The target is a tRNA (guanine(46)-N(7))-methyltransferase from Cytomitobacter, possibly just one domain of it. The site is a patch of loops and helices rich in basic side chains, and the binder is an antibody Fv.

Target sequence: MTWTCGRSRKLKNNLAKNCEKNICNNENIRDVINNIPKEKKLCLDIGFGSGASVMQTLKDENTVVVGCEIFKPAILQTLMSVNDNSKVFLFMSFIDDLIKKIPSCSFDEIKMLCPDPWPKYKHRMRRCYNIYNFDLKIARILKGKGKFIMASDISEMTLNMVKLFDSPIFNIECNKYTDYDSCPHKTDYCRKGFRAGRDVNEMISIKAI

Starting design: VH: EVQLVESGGGLVQPGGSLRLSCAASGFTFSKSNIHWVRQAPGKGLEWVGLISAKSQSTIYDPKFQDRATISADNSKNTAYLQMNSLRAEDTAVYYCARQTLDYLGYWGQGTLVTVSS VL: DIQMTQSPSSLSASVGDRVTITCRASRDIVEVLNWYQQKPGKAPKVLIYYADKLIEGVPSRFSGSGSGTDYTLTISSLQPEDFATYYCLQGKDYPWTFGQGTKVEIK

Here is the predicted structure of the unmutated complex.
Amino acid sequence: MTWTCGRSRKLKNNLAKNCEKNICNNENIRDVINNIPKEKKLCLDIGFGSGASVMQTLKDENTVVVGCEIFKPAILQTLMSVNDNSKVFLFMSFIDDLIKKIPSCSFDEIKMLCPDPWPKYKHRMRRCYNIYNFDLKIARILKGKGKFIMASDISEMTLNMVKLFDSPIFNIECNKYTDYDSCPHKTDYCRKGFRAGRDVNEMISIKAI
Amino acid sequence: EVQLVESGGGLVQPGGSLRLSCAASGFTFSKSNIHWVRQAPGKGLEWVGLISAKSQSTIYDPKFQDRATISADNSKNTAYLQMNSLRAEDTAVYYCARQTLDYLGYWGQGTLVTVSS
Amino acid sequence: DIQMTQSPSSLSASVGDRVTITCRASRDIVEVLNWYQQKPGKAPKVLIYYADKLIEGVPSRFSGSGSGTDYTLTISSLQPEDFATYYCLQGKDYPWTFGQGTKVEIK
């Protein structure tokens, strides 16, 4: 699904063409990761949507964000919002396809925040939830003591992820947030969930090895 | 402490079958992947296959797929390897191992299967 | 299937020697490469995972290196207890596949 609206469509198309060159080539992800200075904190944002979580993560000046998203308009919107492109590397890909190319022990932190329950959420979530050994694949690309943070306003999604990550590899912490102000994840989907009267359930999984 | 104990080895005639057990303790079996690895006398290690006790899904090396069956009983914390149509070259020590990340972190002591008339 | 070619098949060495064992994969395995040690009559024991990560309790004279298709296990100063057979294992794709093994013997 693409975003197109009347007169703003022409302006968006011109801005999108300028930003489209900045979408990273999936075949380059190893080189991208290997060229990031080791003193930097490296965060993977899976399904970052409109980029609110990316922008929140970038508030830490020492952090570099690698983003993975299948919806091109969301990628372009995020690129247009970023002031310092040297801290953001965005890939248009399903995560399972991208993981195959990511070196082991690459990330300090991996986020999958408030996956969209709307028309496209099943496509993304079905690929993530149905990825064979997703917990092991995440564990491989995390550094030691790195963490995987998953949150959703659909409690069943978080619960199923807790069941998947329940193994000796991870120490799991679960949190519930009942309003936007108390929720550490400032995404559009969290806000919509709270406005609809839903809570946000969070799993933090810390790699024990 | 993590333990894996294989049993069910012994002498089997050619054309026969084996059913090996891997009794597990000291970890949550129902959340684990259990692998079977064998080693013929004086030879190298050979991966046979695995089972995810969580999903009950199995994966085999293709060379065994037609005659090997791996299963798991979560109520008994036990994995099994059934092999049929045995030949002399199936003579080996059979190991079970628990997967940690992408490696085999914990191994049983092995059980010897001898295929001989 | 990913073929793992391990070399040498055997070597003779003295205590204190530096020993190098190599393993080559038929395709890129993204450092999902493990090293195992096996002594006669015993089960294998993992030494290294993800090509260069040392298992807790394994002596620091063991190290691993490599990327892509080419990987190396090094024992910097061989000790009497290190005479064993060593195997690499790729865990990137199913079926998982071992190298043929390298027997390290006393000269």
């Amino acid at each position: 699904m693409t975003w197109t609206c009347g007169r703003s469509r022409k302006l968006k198309n011109n801005l999108a063409k300028n930003c489209e060159k900045n979408i990273c080539n999936n075949e380059n992800i190893r080189d991208v990761i290997n060229n990031i200075p080791k003193e930097k904190k490296l965060c993977l944002d899976i399904g970052f949507g409109s980029g609110a979580s990316v922008m929140q993560t970038l508030k830490d000046e020492n952090t570099v964000v690698v983003g993975c998203e299948i919806f091109k308009p969301a990628i372009l919107q995020t690129l247009m919002s970023v002031n310092d492109n040297s801290k953001v590397f965005l890939f248009m890909s399903f995560i399972d396809d991208l993981i195959k190319k990511i070196p082991s022990c690459s990330f300090d932190e991996i986020k999958m925040l408030c996956p969209d329950p709307w028309p496209k959420y099943k496509h993304r979530m079905r690929r993530c939830y149905n990825i064979y050994n997703f917990d092991l694949k995440i564990a491989r690309i995390l550094k030691g003591k790195g963490k995987f943070i998953m949150a959703s306003d659909i409690s069943e999604m978080t619960l199923n992820m807790v069941k998947l990550f329940d193994s000796p590899i991870f120490n799991i912490e679960c949190n519930k947030y009942t309003d936007y102000d108390s929720c550490p994840h400032k995404t559009d989907y969290c806000r919509k969930g709270f406005r609809a009267g839903r809570d946000v359930n969070e799993m933090i999984s810390i790699k024990a090895i | 402490e993590v333990q894996l104990v294989e049993s069910g080895g012994g002498l089997v005639q050619p054309g026969g079958s084996l059913r090996l057990s891997c009794a597990a303790s000291g970890f949550t079996f129902s959340k684990s992947n259990i692998h079977w690895v064998r080693q013929a006398p004086g030879k190298g290690l050979e991966w046979v296959g695995l089972i995810s006790a969580k999903s009950q899904s199995t994966i085999y090396d293709p060379k065994f797929q037609d005659r090997a069956t791996i299963s798991a009983d979560n109520s008994k914390n036990t994995a099994y390897l059934q092999m049929n149509s045995l030949r002399a070259e199936d003579t080996a020590v059979y190991y079970c191992a628990r997967q940690t990340l992408d490696y085999l972190g914990y191994w049983g002591q092995g059980t010897l299967v001898t295929v001989s008339s | 299937d990913i073929q793992m070619t391990q070399s040498p098949s055997s070597l003779s060495a003295s205590v204190g020697d530096r020993v190098t064992i190599t393993c080559r994969a038929s395709r890129d395995i993204v450092e999902v490469l493990n090293w195992y040690q096996q002594k006669p009559g015993k089960a294998p024991k993992v030494l290294i995972y993800y090509a260069d990560k040392l298992i807790e309790g394994v002596p620091s004279r063991f190290s691993g290196s490599g990327s892509g298709t080419d990987y190396t296990l090094t024992i910097s100063s061989l000790q009497p207890e290190d005479f064993a057979t060593y195997y690499c294992l790729q865990g990137k794709d199913y079926p998982w596949t071992f190298g043929q093994g390298t027997k390290v013997e006393i000269k």

All structures, and all judgments of whether a replacement helps, hurts or preserves binding, are computed rather than measured. Numbering is sequential along each chain. Binder residues are marked heavy or light, and all others are the target's.

## Heavy L50V

Heavy Leu50, in CDR-H2, has no consistent target contact. With L50V, predicted binding is about level with the starting design, which remains the incumbent. Valine makes no consistent contact either, so the shorter side chain probably costs the interface nothing.

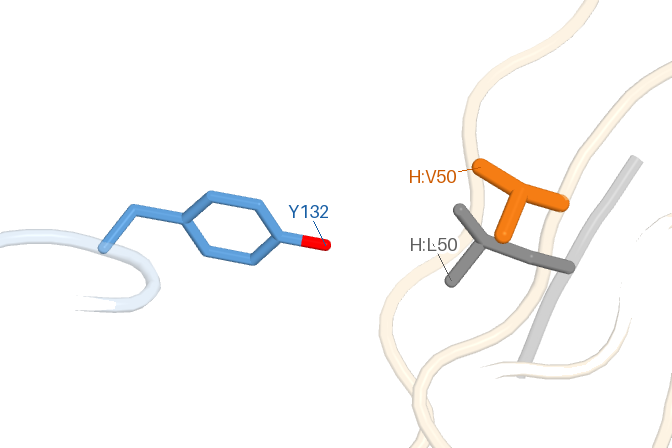
Heavy L50V and target Tyr132, with the old side chain gray, the new one orange and the target blue. Dashes in these pictures mark polar contacts in a single prediction; the text counts only contacts that most of the models share.

## Heavy K31L+L50F+I59R

Heavy Lys31 grazes Asp166, heavy Leu50 has no regular partner, and heavy Ile59 rests against Tyr132. With these replacements, affinity is expected to decrease. Heavy Leu31 lies against Pro168, heavy Phe50 brushes Tyr132, and heavy Arg59 keeps the Tyr132 contact. Losing a positive charge near Asp166 may hurt, but no replacement is isolated.

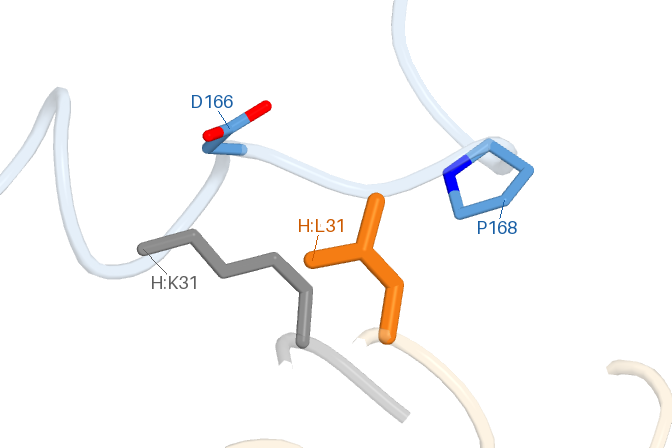
Heavy K31L with target Asp166 and Pro168.

## Heavy L101V + light V30E+Y50H

Heavy Leu101, in CDR-H3, nestles against Ile169, Lys207 and Ile209. Light Val30 hydrogen-bonds to Ser104 through its backbone, and light Tyr50 covers Ser104, Cys105 and Arg140. The computed verdict is strongly destabilizing for binding. The design has no reliable placement on the target. Shrinking two packing side chains together is a plausible cause, though the added charge could also contribute.

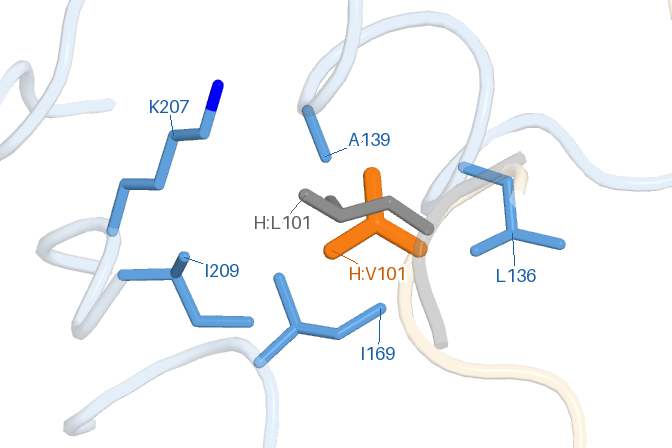
Heavy L101V, laid onto the incumbent's pose, with target Ile169, Lys207 and Ile209.

## Heavy R98N+L101D + light D28E

Heavy Arg98 just reaches Pro168, heavy Leu101 sits on the patch around Ile169, and light Asp28 forms a salt bridge with Arg30. Predicted binding falls far below the incumbent's, and the modelled pose is uncertain. Aspartate is costly to strip of water and would suit the target's two isoleucines poorly, but the other replacements may share the blame.

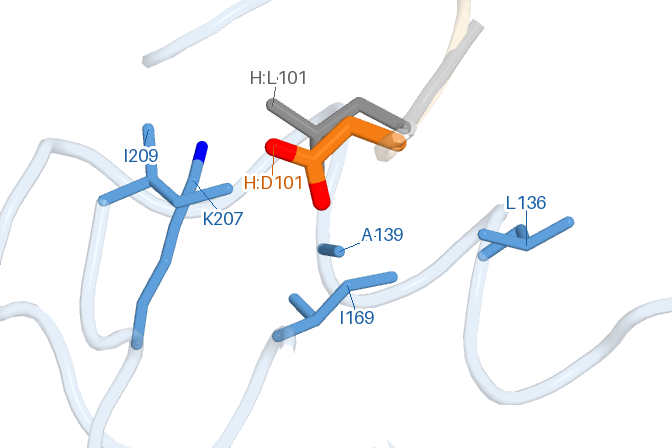
Heavy L101D, overlaid on the incumbent's pose, with target Ile169, Lys207 and Ile209.

## Light E31G

Light Glu31, in CDR-L1, makes a salt bridge with Arg30. With glycine here, affinity for the target is predicted to decrease. No dependable pose emerges. The likely cost is the lost charge pair, perhaps along with a looser loop.

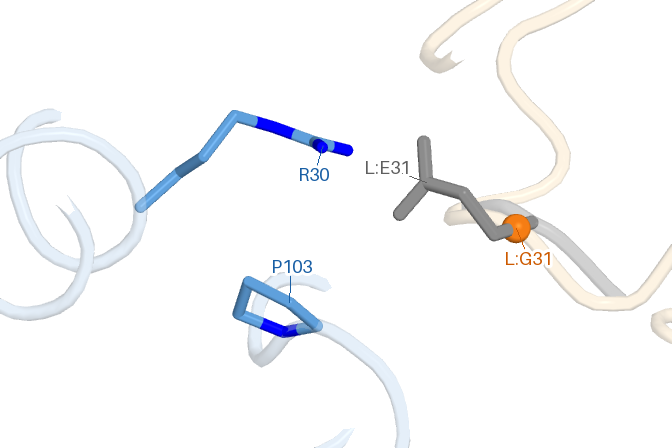
Light E31G with target Arg30 and Pro103.

## Heavy A53P+D102T + light E31G

Heavy Ala53 has no lasting contact, heavy Asp102 skims Arg140, and light Glu31 pairs with Arg30. The combination is modelled as strongly destabilizing for binding, with no clear pose. The drop exceeds that of light E31G alone, suggesting a further cost from proline stiffening CDR-H2, from losing the acid near Arg140, or both.

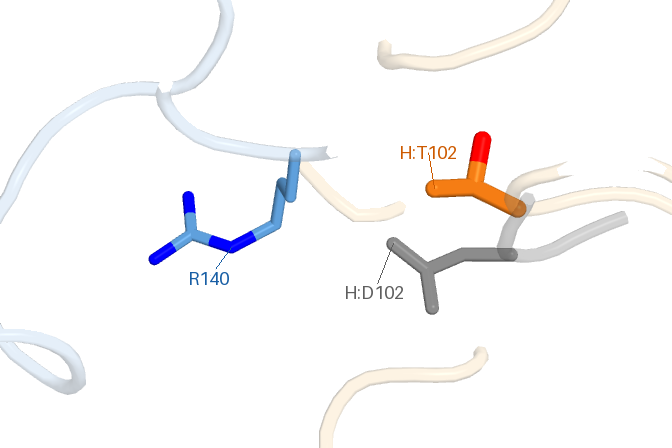
Heavy D102T, laid onto the incumbent's pose, with target Arg140.

## Light Y50G

Light Tyr50, in CDR-L2, lies across Ser104, Cys105 and Arg140. With Y50G, predicted binding is far down against the incumbent. The binder cannot be placed with confidence. The ring probably supplies a broad surface for the target's loop and arginine to rest on, and glycine leaves a gap.

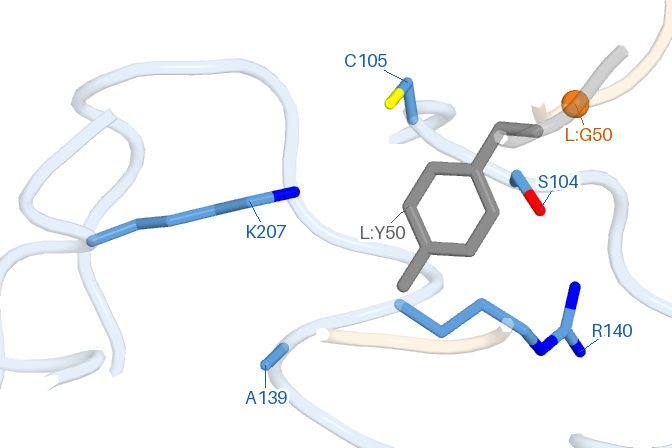
Light Y50G with target Ser104, Cys105 and Arg140.

## Heavy D102L

Heavy Asp102 makes only a glancing contact with Arg140. With leucine in its place, affinity is expected to fall sharply, and no trustworthy pose results. So slight a contact does not explain the loss. A branched, nonpolar side chain may fit badly beside the arginine, or may disturb CDR-H3.

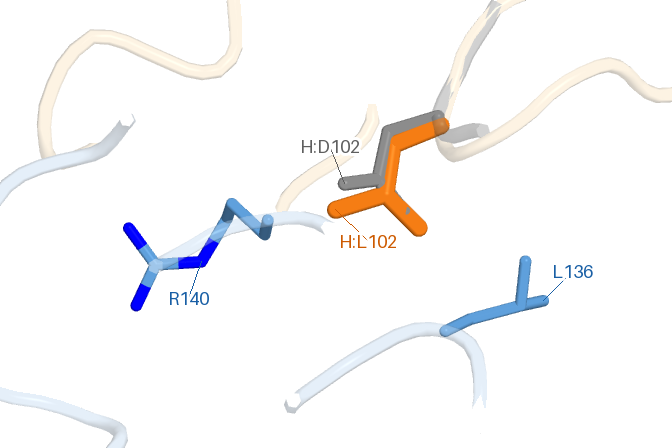
Heavy D102L, overlaid on the incumbent's pose, with target Leu136 and Arg140.

## Light K92L

Light Lys92, in CDR-L3, grazes Lys100. The replacement is computed to stabilize binding, and this design becomes the incumbent.

Light Leu92 settles against Lys100, probably trading repulsion between like charges for contact with the lysine's hydrocarbon stem. Elsewhere, heavy Asn33 gains a hydrogen bond to Asn133, while heavy Lys54 gains a salt bridge with Asp135 and packing against Leu164.

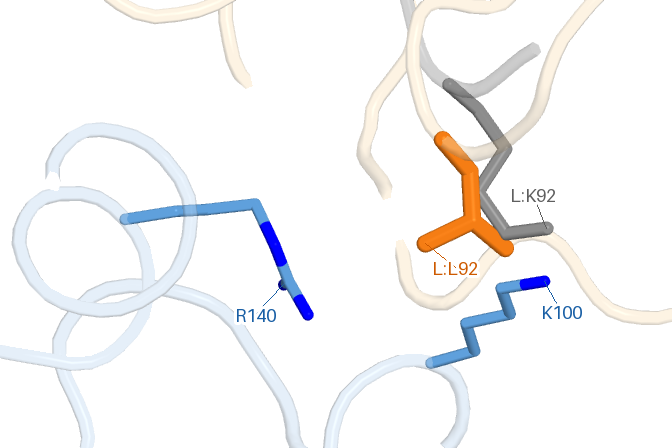
Light K92L with target Lys100 and Arg140.

## Heavy K31E + light D28H+D93S

In the incumbent, each old residue forms a salt bridge: heavy Lys31 with Asp166, light Asp28 with Arg30, and light Asp93 with Lys100. With these replacements, predicted binding is far lower. The pose is unresolved. All these charge pairs are removed and an acid would face Asp166, which plausibly explains the loss without showing which pair matters most.

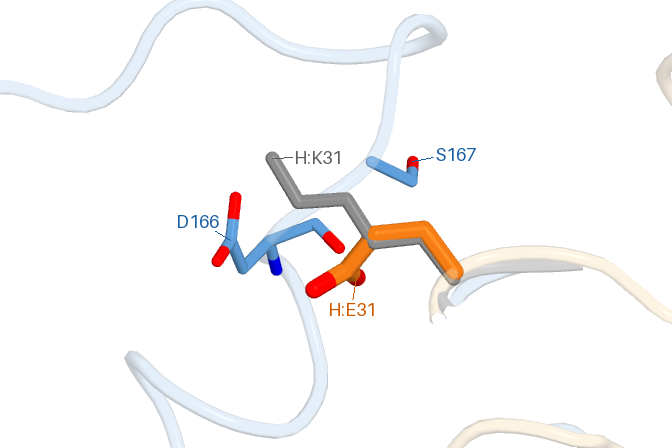
Heavy K31E, laid onto the incumbent's pose, with target Asp166 and Ser167.

## Heavy S55T

Heavy Ser55, in CDR-H2, has no regular target contact. With threonine, affinity is predicted to increase, and the replacement joins light K92L in the incumbent. Heavy Thr55 just reaches Leu164. Its added methyl may offer a little nonpolar contact or steady the loop, though so faint a touch is only a partial explanation.

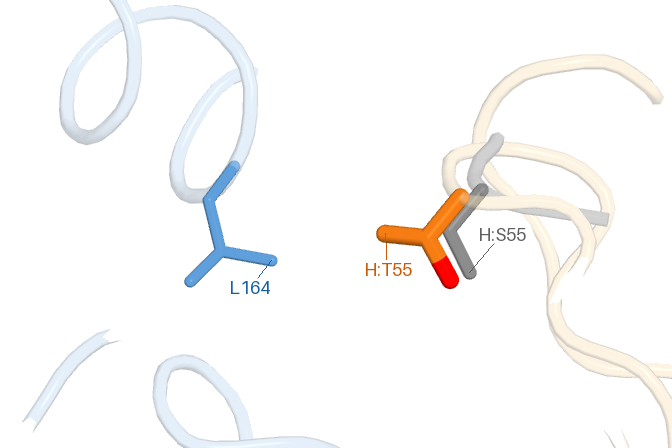
Heavy S55T with target Leu164.

## Heavy N33D + light E31M+V32I

Heavy Asn33 hydrogen-bonds to Asn133, light Glu31 pairs with Arg30, and light Val32 leans on Arg140. The computed verdict is strongly destabilizing for binding, and no credible pose is found. Losing the salt bridge is a likely contributor. An altered hydrogen-bond partner or crowding at Arg140 could add to it.

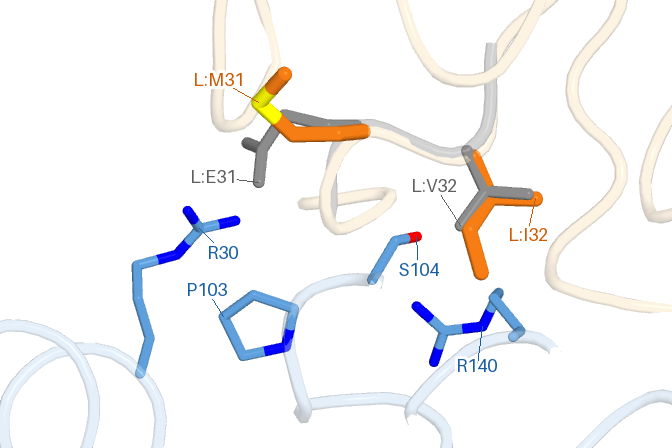
Light E31M+V32I, overlaid on the incumbent's pose, with target Arg30, Ser104 and Arg140.

## Light E31M

Here light Glu31, the partner of Arg30, is replaced alone. Predicted binding is far below the incumbent's, again without a settled pose, so this replacement could account for the previous design's loss by itself. Methionine has similar reach but no charge. Together with the glycine result, this suggests that the carboxylate is what counts.

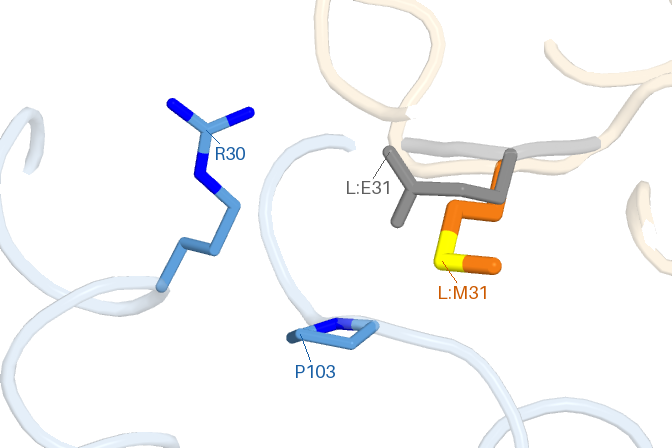
Light E31M with target Arg30 and Pro103.

## Heavy T100V

Heavy Thr100, in CDR-H3, has no consistent target contact. With valine, affinity is expected to stay put, and the incumbent stands. Valine is similar in shape and also lacks a partner, so the hydroxyl appears dispensable.

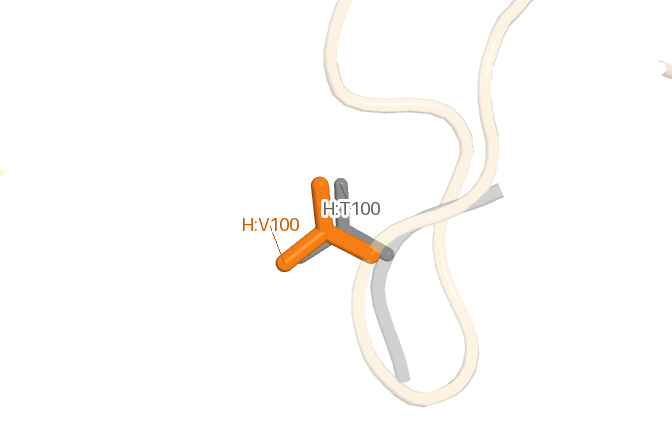
Heavy T100V, with no target residue close enough to be drawn.

## Heavy T58V+D102Q + light L92Y

Heavy Thr58 brushes Tyr132, heavy Asp102 now rests against Arg140, and light Leu92 lies on Lys100. The combination is modelled as stabilizing for binding and becomes the incumbent.

The pose shifts. Heavy Val58 has no lasting contact, heavy Gln102 lies against Leu136, and light Tyr92 grazes Asn133. Light Val30 takes up packing on Lys100, and heavy Leu101 regains it on Lys207. Heavy Lys54 moves its hydrogen bond from the backbone of Leu164 to that of Lys163 and loses its salt bridge with Asp135. Heavy Asn33 lets go of Asn133.

Glutamine may suit heavy position 102 where leucine does not because it combines a packing stem with a polar tip. An acid is apparently not essential there, but no single replacement can be credited with the gain.

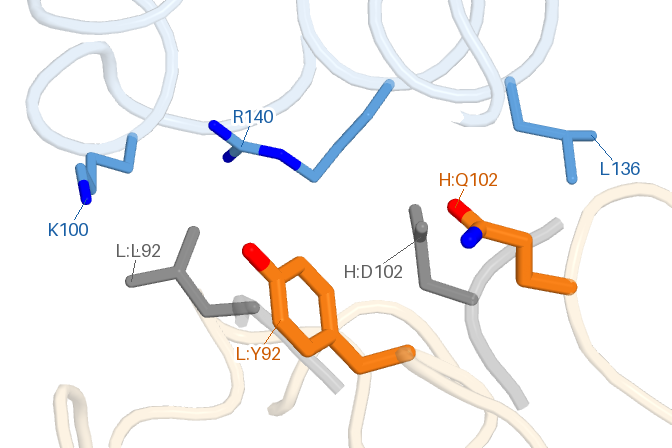
Heavy D102Q + light L92Y with target Lys100, Leu136 and Arg140.

## What the predictions favor

The best design carries heavy S55T+T58V+D102Q + light K92Y relative to the start. It is predicted to bind far better than the starting design, and its interface is modelled with confidence.

Final design: VH: EVQLVESGGGLVQPGGSLRLSCAASGFTFSKSNIHWVRQAPGKGLEWVGLISAKTQSVIYDPKFQDRATISADNSKNTAYLQMNSLRAEDTAVYYCARQTLQYLGYWGQGTLVTVSS VL: DIQMTQSPSSLSASVGDRVTITCRASRDIVEVLNWYQQKPGKAPKVLIYYADKLIEGVPSRFSGSGSGTDYTLTISSLQPEDFATYYCLQGYDYPWTFGQGTKVEIK

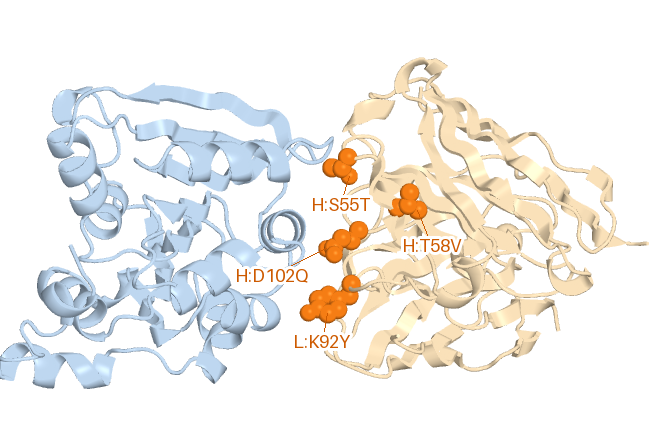
The whole final complex, with the target pale blue, the binder pale orange and side chains that differ from the start as orange spheres.

Single replacements give the clearest support to an acid at light 31 and a large ring at light 50. In the final model, light Glu31 forms salt bridges with Arg30 and Arg140 and hydrogen-bonds to Ser104. Light Tyr50 covers Ser104, Cys105 and Arg140, with light Lys53 packing alongside. The predictions also favor an uncharged residue at light 92, threonine over serine at heavy 55, and a polar side chain over leucine at heavy 102.

Other preferences rest on combined replacements or contacts alone. They point to leucine at heavy 101 against Ile169, Lys207 and Ile209, a positive charge at heavy 31 facing Asp166, and lysine at heavy 54 reaching the backbone of Lys163 and Asp166. Light Asp93 and light Tyr94 engage Tyr132 through a hydrogen bond and packing, respectively.

Valine appears tolerated at heavy 50 and heavy 100. The predictions argue against neutralizing light Glu31, removing the ring of light Tyr50, putting leucine at heavy 102, or placing like charges opposite Lys100 and, less certainly, Asp166.